# A nanobody against a Bacillales NUDIX domain-containing protein

The target was a NUDIX domain-containing protein from Bacillales, possibly a single domain of it.

Target sequence: MSNYIQTLRNLIGNQTLLTVGCGAIIEDDKGRILLQQRTDHSEWGIPGGLLELGETFEETVKREVCEETGLTLEDLNLFGIYSGKNGFAEYENGDKVYSVQVIFFTKNSLGI

Starting nanobody: EVQLVESGGGLVQAGGSLRLSCVASGINIENNLMAWYRQPPGNERDWVATILRSSTNYADSVKGRFTVSRDNAKNTLYLQMNSLEPEDTATYYCWDLLNRIWGQGTLVTVSS

Folding the sequences together gives this model.
């Protein structure tokens, strides 16, 4: 897999990138939603990651969720698409993004 | 402007109850992944509860005592807190997780 985002950073430095993030709201059989703690301010978020070249949104979320949680997702349904100024982020290394977020919903994960 | 405004905090004796409100403006929270967080004095924010439609999650420390709910007609998120303990003393924040919007917080103090 090429390092597409890293290649773009090598070309443009810390200038703002437009990216596509894909995430999943995962509900278990008890009605609980899986959250992962973020690194700062004890914030919690849904699992997911960035779209890579050639992937569908579903492939991206399945890959990222498996890597982060070990769960194998099934029966993904589009929950919503989010854009605009609240998608802005600046990372500790100075990299800036605006992320369009494509969010899926699913139940009955098959992971451990 | 998009805002979340918490209210209903105050001083209460251990064993008592409070209901917190979070009124949203500029966004519709009906189908949003909403949460309550709390920040005890001198500590990091801790997750308390999450709601999406009819699905709810609770931190173990509040399960059975706290109930999160939503009134879609009033665009308002609630946290009913029963059997309060001194350890529940914190500033309580509502959070729109997908739109990444925090409220300003409301202080709850539980005396022994």
């Amino acid at each position: 897999m090429s390092n597409y985002i890293q290649t773009l950073r090598n070309l443009i430095g810390n200038q703002t990138l437009l990216t596509v993030g894909c995430g999943a709201i995962i509900e278990d059989d008890k009605g609980r939603i899986l959250l992962q703690q973020r690194t700062d301010h004890s914030e919690w978020g849904i699992p997911g990651g960035l779209l890579e070249l050639g992937e569908t949104f579903e492939e991206t979320v399945k890959r990222e969720v498996c890597e982060e949680t070990g769960l194998t997702l099934e029966d993904l349904n589009l929950f919503g698409i989010y854009s605009g100024k609240n998608g802005f982020a600046e990372y500790e290394n100075g990299d800036k993004v605006y992320s369009v977020q494509v969010i899926f919903f699913t139940k009955n994960s098959l992971g451990i | 402007e998009v805002q979340l405004v918490e209210s209903g905090g105050g001083l209460v004796q251990a064993g008592g109850s409070l209901r917190l409100s979070c009124v949203a403006s500029g966004i519709n929270i009906e189908n949003n992944l909403m949460a309550w967080y709390r920040q005890p004095p001198g500590n990091e924010r801790d997750w308390v509860a999450t709601i999406l439609r009819s699905s709810t999650n609770y931190a173990d420390s509040v399960k059975g005592r706290f109930t999160v709910s939503r009134d879609n007609a009033k665009n308002t998120l609630y946290l009913q807190m029963n059997s309060l303990e001194p350890e529940d003393t914190a500033t309580y924040y509502c959070w729109d997780l997908l739109n990444r919007i925090w409220g300003q917080g409301t202080l709850v103090t539980v005396s022994s």

All structures and effects on binding are a model's predictions, presumably reasonable but never measured. Residues are numbered sequentially along each chain, not by an antibody scheme, and every substitution was in the binder.

The starting design engaged the target through its framework and two binding loops, CDR2 and CDR3. In the framework, Tyr37 hydrogen-bonded to the backbone of target Trp44, Glu44 bonded to target Ser42, and Trp47 rested on target Leu35 and Trp44. CDR2 set Leu52 against target Ile25, Phe79 and Phe105, with Ser55 and Asn57 making hydrogen bonds nearby. From CDR3, Leu98 met target Phe79, Tyr82 and Ile103, while Asn99 leaned on the same tyrosine.

1. The substitution p.Asn32Ala shortened a CDR1 residue that had no stable target contact. With it in place, the binder was predicted to outbind the starting design, and it was carried forward. Alanine made no lasting contact either, but neighboring Leu33 now reached target Ile25, suggesting an indirect effect on the loop.

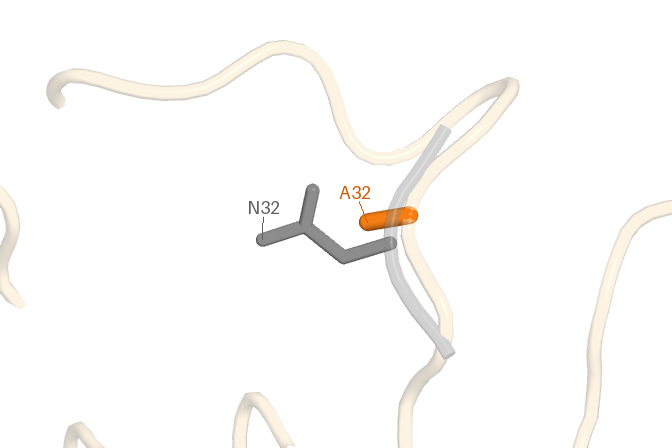
The site of p.Asn32Ala, with the old side chain gray and the new one orange; target residues, blue in close-ups, are too distant to appear here. Each close-up shows one of several predicted models, with close polar atoms joined by dashes; the text goes by what most predictions agree on, which may be fewer bonds.

2. In CDR2, p.Ser55Gly removed a side chain that hydrogen-bonded to target Glu27 and lay against Glu27 and Ile33. Compared with the best design so far, it was predicted to reduce affinity sharply and was dropped. No reliable pose emerged; glycine may have left the loop too flexible.

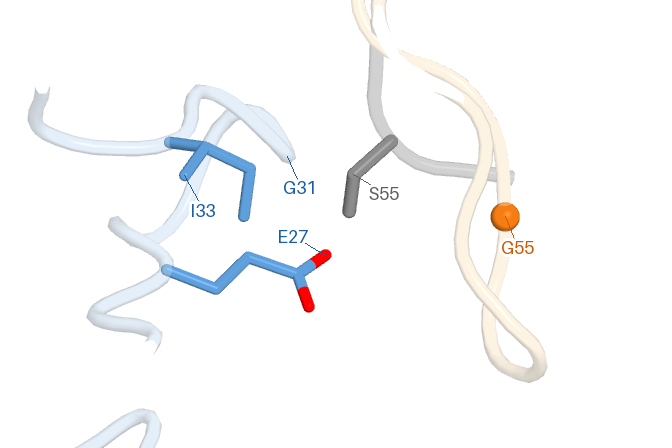
The site of p.Ser55Gly, with target Glu27, Gly31 and Ile33.

3. In CDR3, p.Leu98Ile moved the branch point of a side chain touching target Phe79, Tyr82 and Ile103. The computed verdict was unfavorable, and leucine stayed. Isoleucine kept those partners and binder Leu97 gained target Leu35, but Trp47 lost target Leu35 and Trp44, and Ser55 lost target Ile33. Branching nearer the backbone may have shifted the binder's seating.

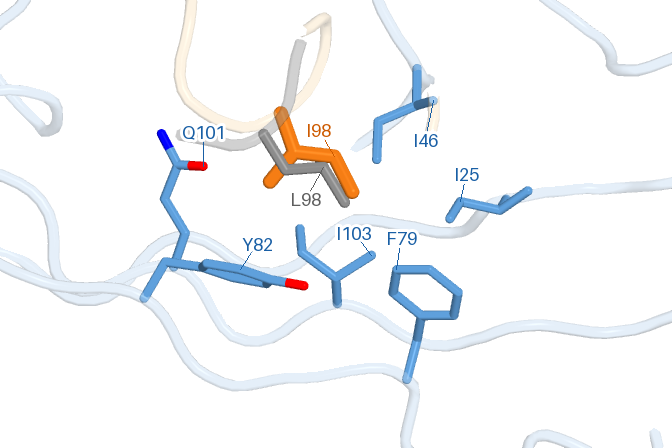
The site of p.Leu98Ile, with target Phe79, Tyr82 and Ile103.

4. The CDR2 substitution p.Asn57Gln lengthened an amide that lay against target Arg32 and Ile33 and hydrogen-bonded to the latter's backbone. Predicted affinity went up, and glutamine was kept. It made the same contacts, while binder Leu52 left target Phe105, and Ser55 and Thr56 lost their bonds to target Glu27 and Gly31, respectively. The contacts did not explain the gain.

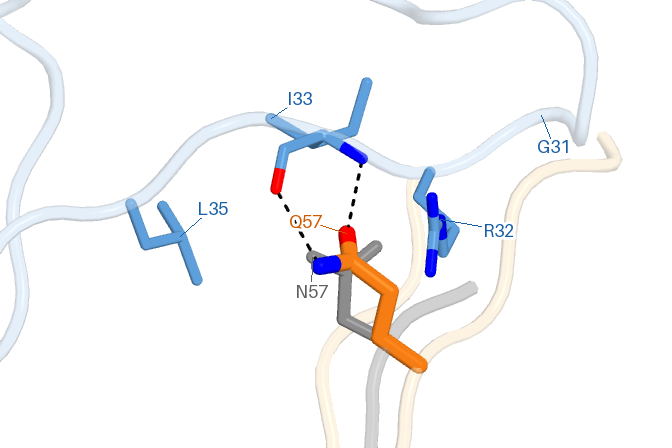
The site of p.Asn57Gln, with target Gly31, Arg32 and Ile33.

5. With p.Leu98Glu, an acid replaced the CDR3 leucine resting on target Phe79, Tyr82 and Ile103. In the model this looked like a long step backward, and it was discarded. The binder could not be placed with confidence, plausibly because burying a charge among hydrophobic side chains is costly.

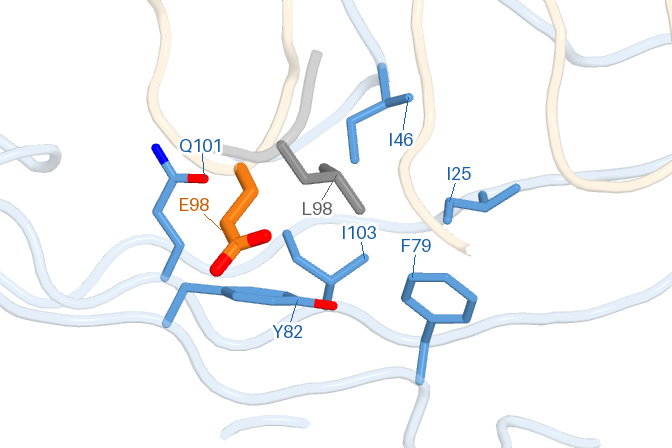
The site of p.Leu98Glu, with target Phe79, Tyr82 and Ile103.

6. In CDR3, p.Arg100Tyr removed a positive charge close to another on target Arg38. With tyrosine in place, the binder was predicted to fall far short of the best design so far, so arginine remained. The ring met target Trp44 and Asn86. Added packing and less repulsion would ordinarily help, so the contacts left this loss unexplained.

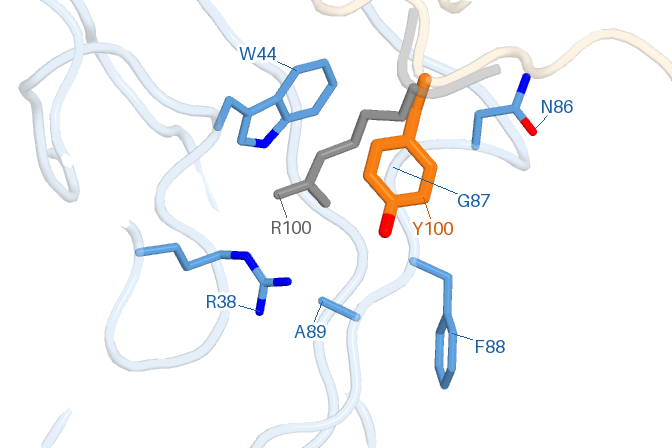
The site of p.Arg100Tyr, with target Arg38, Trp44 and Asn86.

7. The substitution p.Ser55Arg enlarged the CDR2 serine, which by now bonded to the backbone of target Gly31 and touched Ile33. It was predicted to reduce affinity greatly and was set aside. Arginine formed a salt bridge with target Glu27 but gave up both earlier contacts, apparently a poor exchange for serine's close fit.

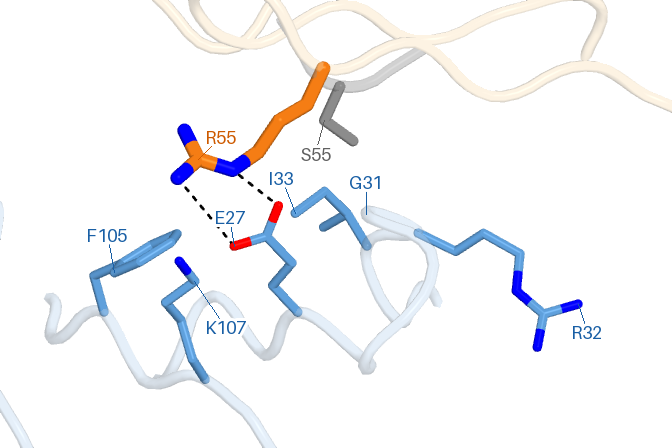
The site of p.Ser55Arg, with target Glu27, Gly31 and Ile33.

8. In CDR3, p.Asn99Arg replaced the amide leaning on target Tyr82. The predicted verdict on binding was favorable, and the substitution was carried forward. Arginine kept the same partner, while binder Ile101 eased away from target Asn86. A long, cationic side chain may suit the aromatic ring better, although no new contact confirmed this.

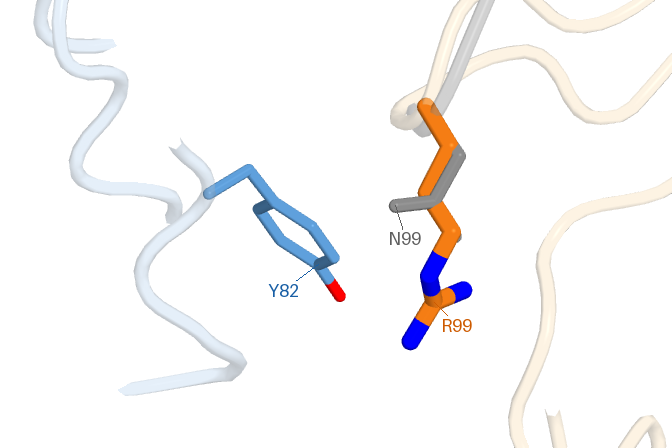
The site of p.Asn99Arg, with target Tyr82.

9. The CDR1 substitution p.Leu33Ile reshaped the side chain touching target Ile25. Computed affinity went down, and leucine was retained. Isoleucine still met Ile25, and binder Leu52 gained target Ile33, so the contacts offered no clear cause.

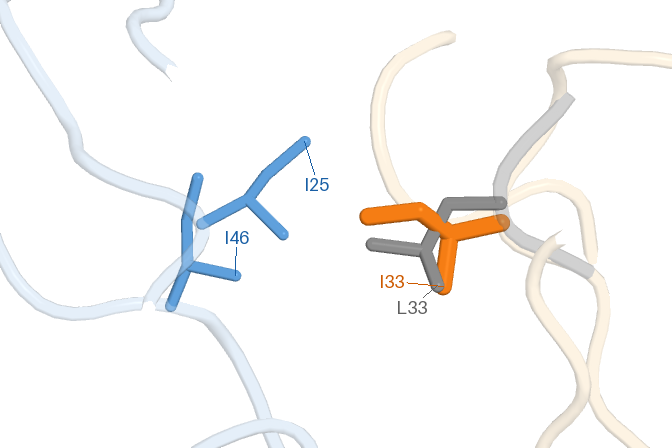
The site of p.Leu33Ile, with target Ile25 and Ile46.

10. This round repeated p.Leu98Ile in the updated design, where the leucine touched target Ile46, Phe79, Tyr82 and Ile103. The modelled mutant looked like a step backward and was not kept. Isoleucine traded target Ile46 and Phe79 for Ile25. Binder Ser55 gained target Glu27 and Gly31, and Leu97 gained target Leu35, but these apparently could not offset a poorer fit at position 98.

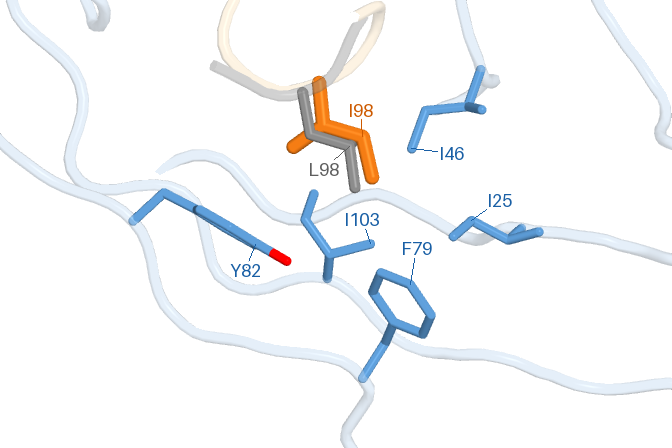
The site of p.Leu98Ile, with target Ile25, Ile46, Phe79 and Tyr82.

11. In CDR2, p.Ser55Asn put an amide where serine bonded to the backbone of target Gly31 and touched Ile33. With it, the binder was expected to underperform the best design so far, and serine stayed. Asparagine rested on Gly31 without the hydrogen bond or the Ile33 contact, suggesting that polarity alone was not enough.

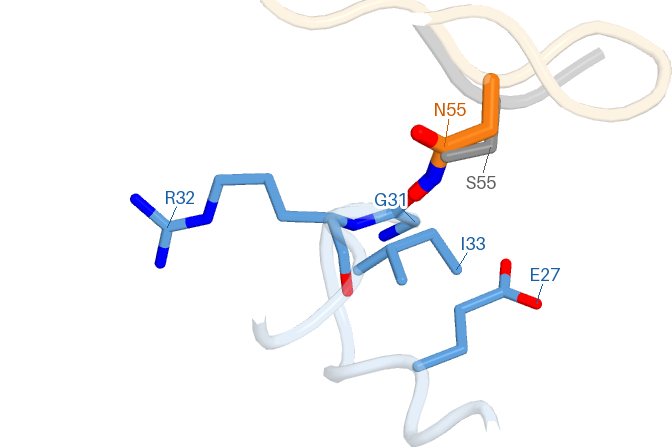
The site of p.Ser55Asn, with target Glu27, Gly31 and Ile33.

12. The substitution p.Leu52Asn placed a polar group where CDR2 met target Ile25 and Phe79. It was predicted to reduce affinity severely and was dropped. Asparagine touched target Ile33 instead, while binder Ser55 and Ile101 settled against target Gly31 and Asn86, respectively. Leaving the hydrophobic pair uncovered was the likely cost.

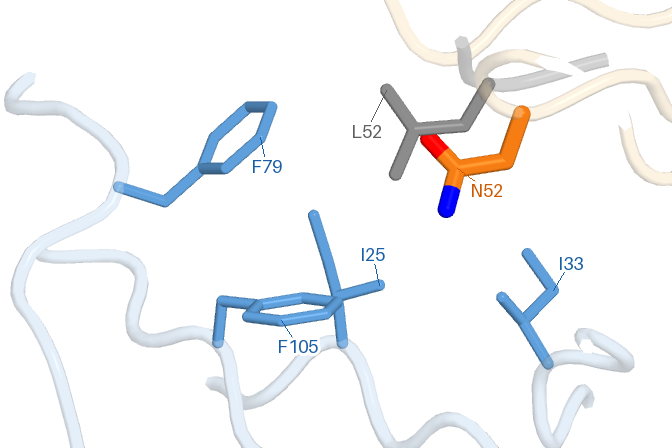
The site of p.Leu52Asn, with target Ile25, Ile33 and Phe79.

13. In CDR3, p.Ile101Thr introduced a hydroxyl at a position that only grazed target Asn86. The computed verdict was neutral, and isoleucine remained. Threonine hydrogen-bonded to Asn86, but such a bond may gain little when it merely replaces bonds to water.

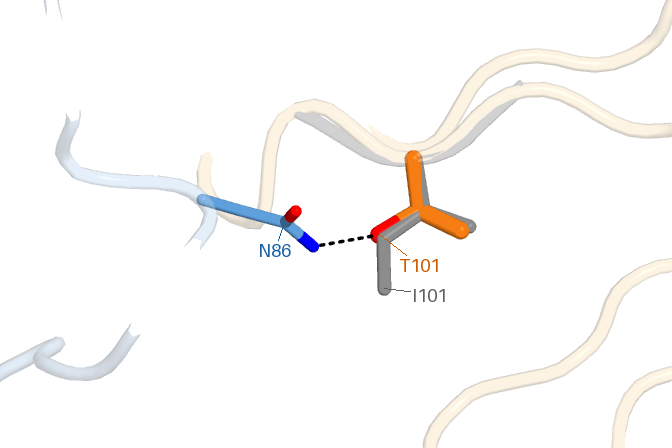
The site of p.Ile101Thr, with target Asn86.

14. With p.Gln57Lys, a cation replaced the CDR2 amide that lay along target Arg32 and Ile33 and bonded to the Ile33 backbone. Predicted affinity fell steeply, so glutamine was retained. The binder adopted a different pose, with lysine against target Phe79 and Phe105. Repulsion from Arg32 and loss of the backbone bond may both have contributed.

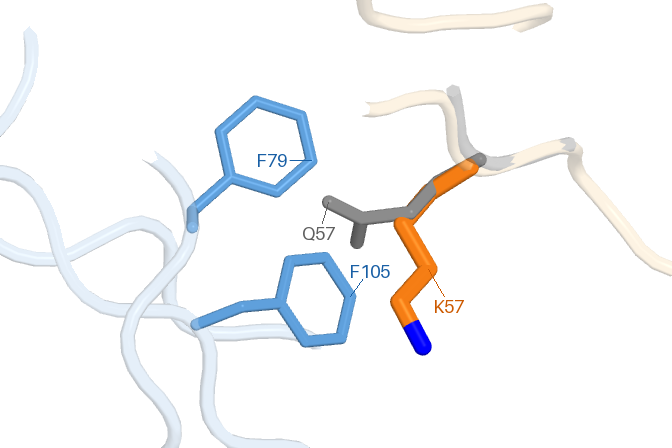
The site of p.Gln57Lys, with target Phe79 and Phe105 and the old binder overlaid on the new pose.

15. In CDR2, p.Thr50Asn replaced a threonine resting on target Leu35. In the prediction the mutant looked about even with the best design so far, and threonine stayed. Asparagine only brushed Leu35, which suggested that this contact contributed little.

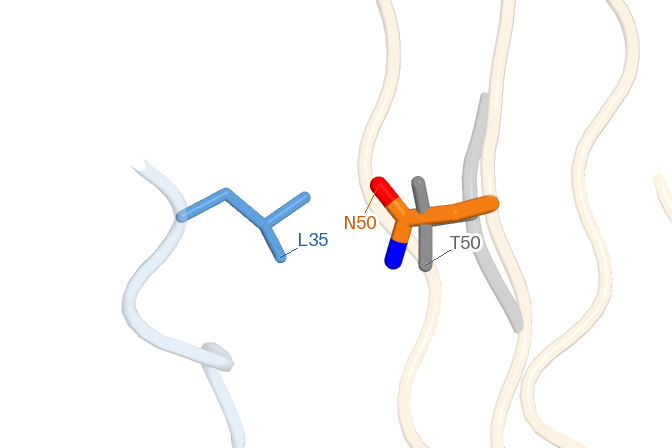
The site of p.Thr50Asn, with target Leu35.

16. The CDR3 substitution p.Leu97Asn altered a residue in marginal contact with target Leu35, Trp44 and Gly45. With it in place, the binder was predicted to match the best design so far, which was left unchanged. Asparagine bonded to the backbone of target Trp44, perhaps just repaying the cost of stripping water from its amide.

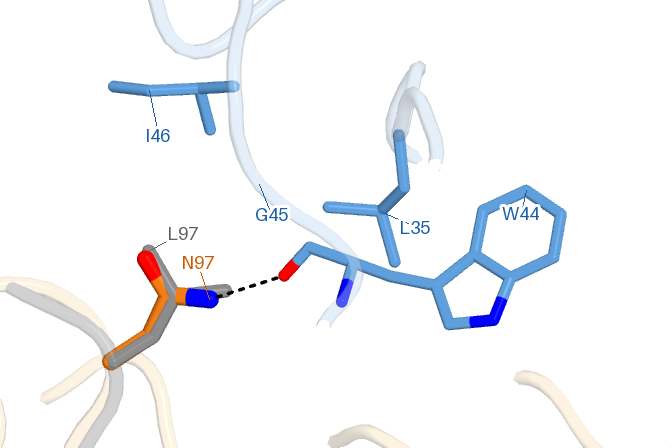
The site of p.Leu97Asn, with target Leu35, Trp44 and Gly45.

17. In CDR3, p.Leu98Phe set a ring where leucine met target Ile46, Phe79, Tyr82 and Ile103. It was predicted to reduce affinity greatly and was discarded. Phenylalanine kept those partners and added target Ile25, while binder Leu52 reached target Ile33. The contacts did not account for the loss, though the ring may have crowded the site.

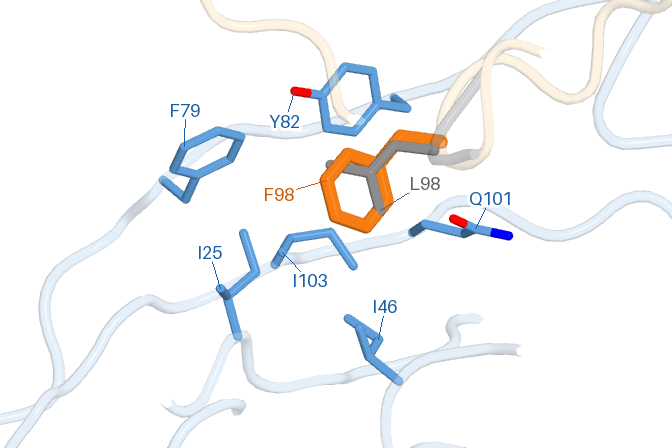
The site of p.Leu98Phe, with target Ile25, Ile46, Phe79, Tyr82 and Ile103.

18. With p.Leu52Arg, a long, charged side chain replaced the CDR2 leucine covering target Ile25 and Phe79. The modelled mutant looked like a major setback, and leucine stayed. Arginine left both partners for target Phe105, again suggesting that this patch needed a hydrocarbon partner.

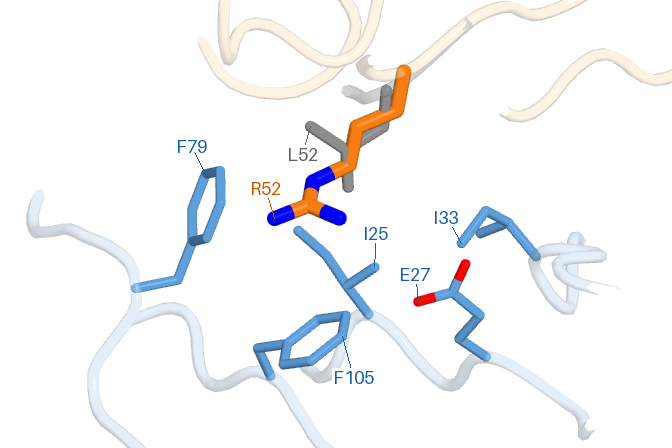
The site of p.Leu52Arg, with target Ile25, Phe79 and Phe105.

The best design overall was p.Asn32Ala + p.Asn57Gln + p.Asn99Arg. It was predicted to bind far better than the starting design, with moderate confidence in its modelled interface.

Final nanobody: EVQLVESGGGLVQAGGSLRLSCVASGINIENALMAWYRQPPGNERDWVATILRSSTQYADSVKGRFTVSRDNAKNTLYLQMNSLEPEDTATYYCWDLLRRIWGQGTLVTVSS

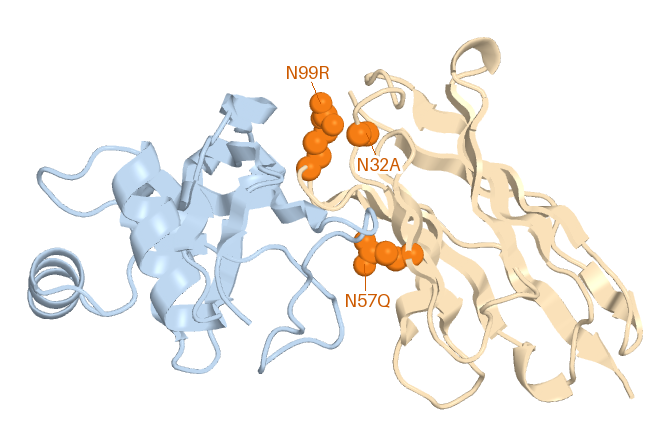
The whole final complex, with the target pale blue, the binder pale orange and the side chains that differ from the start as orange spheres.

Against this target, the predictions favored a hydrophobic center built from binder leucines: Leu98 on target Ile46, Phe79, Tyr82 and Ile103, Leu52 on target Ile25 and Phe79, and Leu33 on target Ile25. Beside it, they favored neutral hydrogen-bonding partners for the target backbone, with serine at binder position 55 facing Gly31 and glutamine at 57 facing Ile33. They also preferred alanine at binder position 32, arginine at 99 against target Tyr82, and arginine over tyrosine at 100.

The predictions argued against polar or charged residues at binder position 52, an acid or a ring at 98, isoleucine at 33 or 98, glycine or larger side chains at 55, and lysine at 57. Positions 50, 97 and 101 each tolerated a polar replacement without benefit. Added contacts alone were a poor guide to predicted affinity, which seemed to depend more on preserving the fit of the leucines and the backbone hydrogen bonds beside them.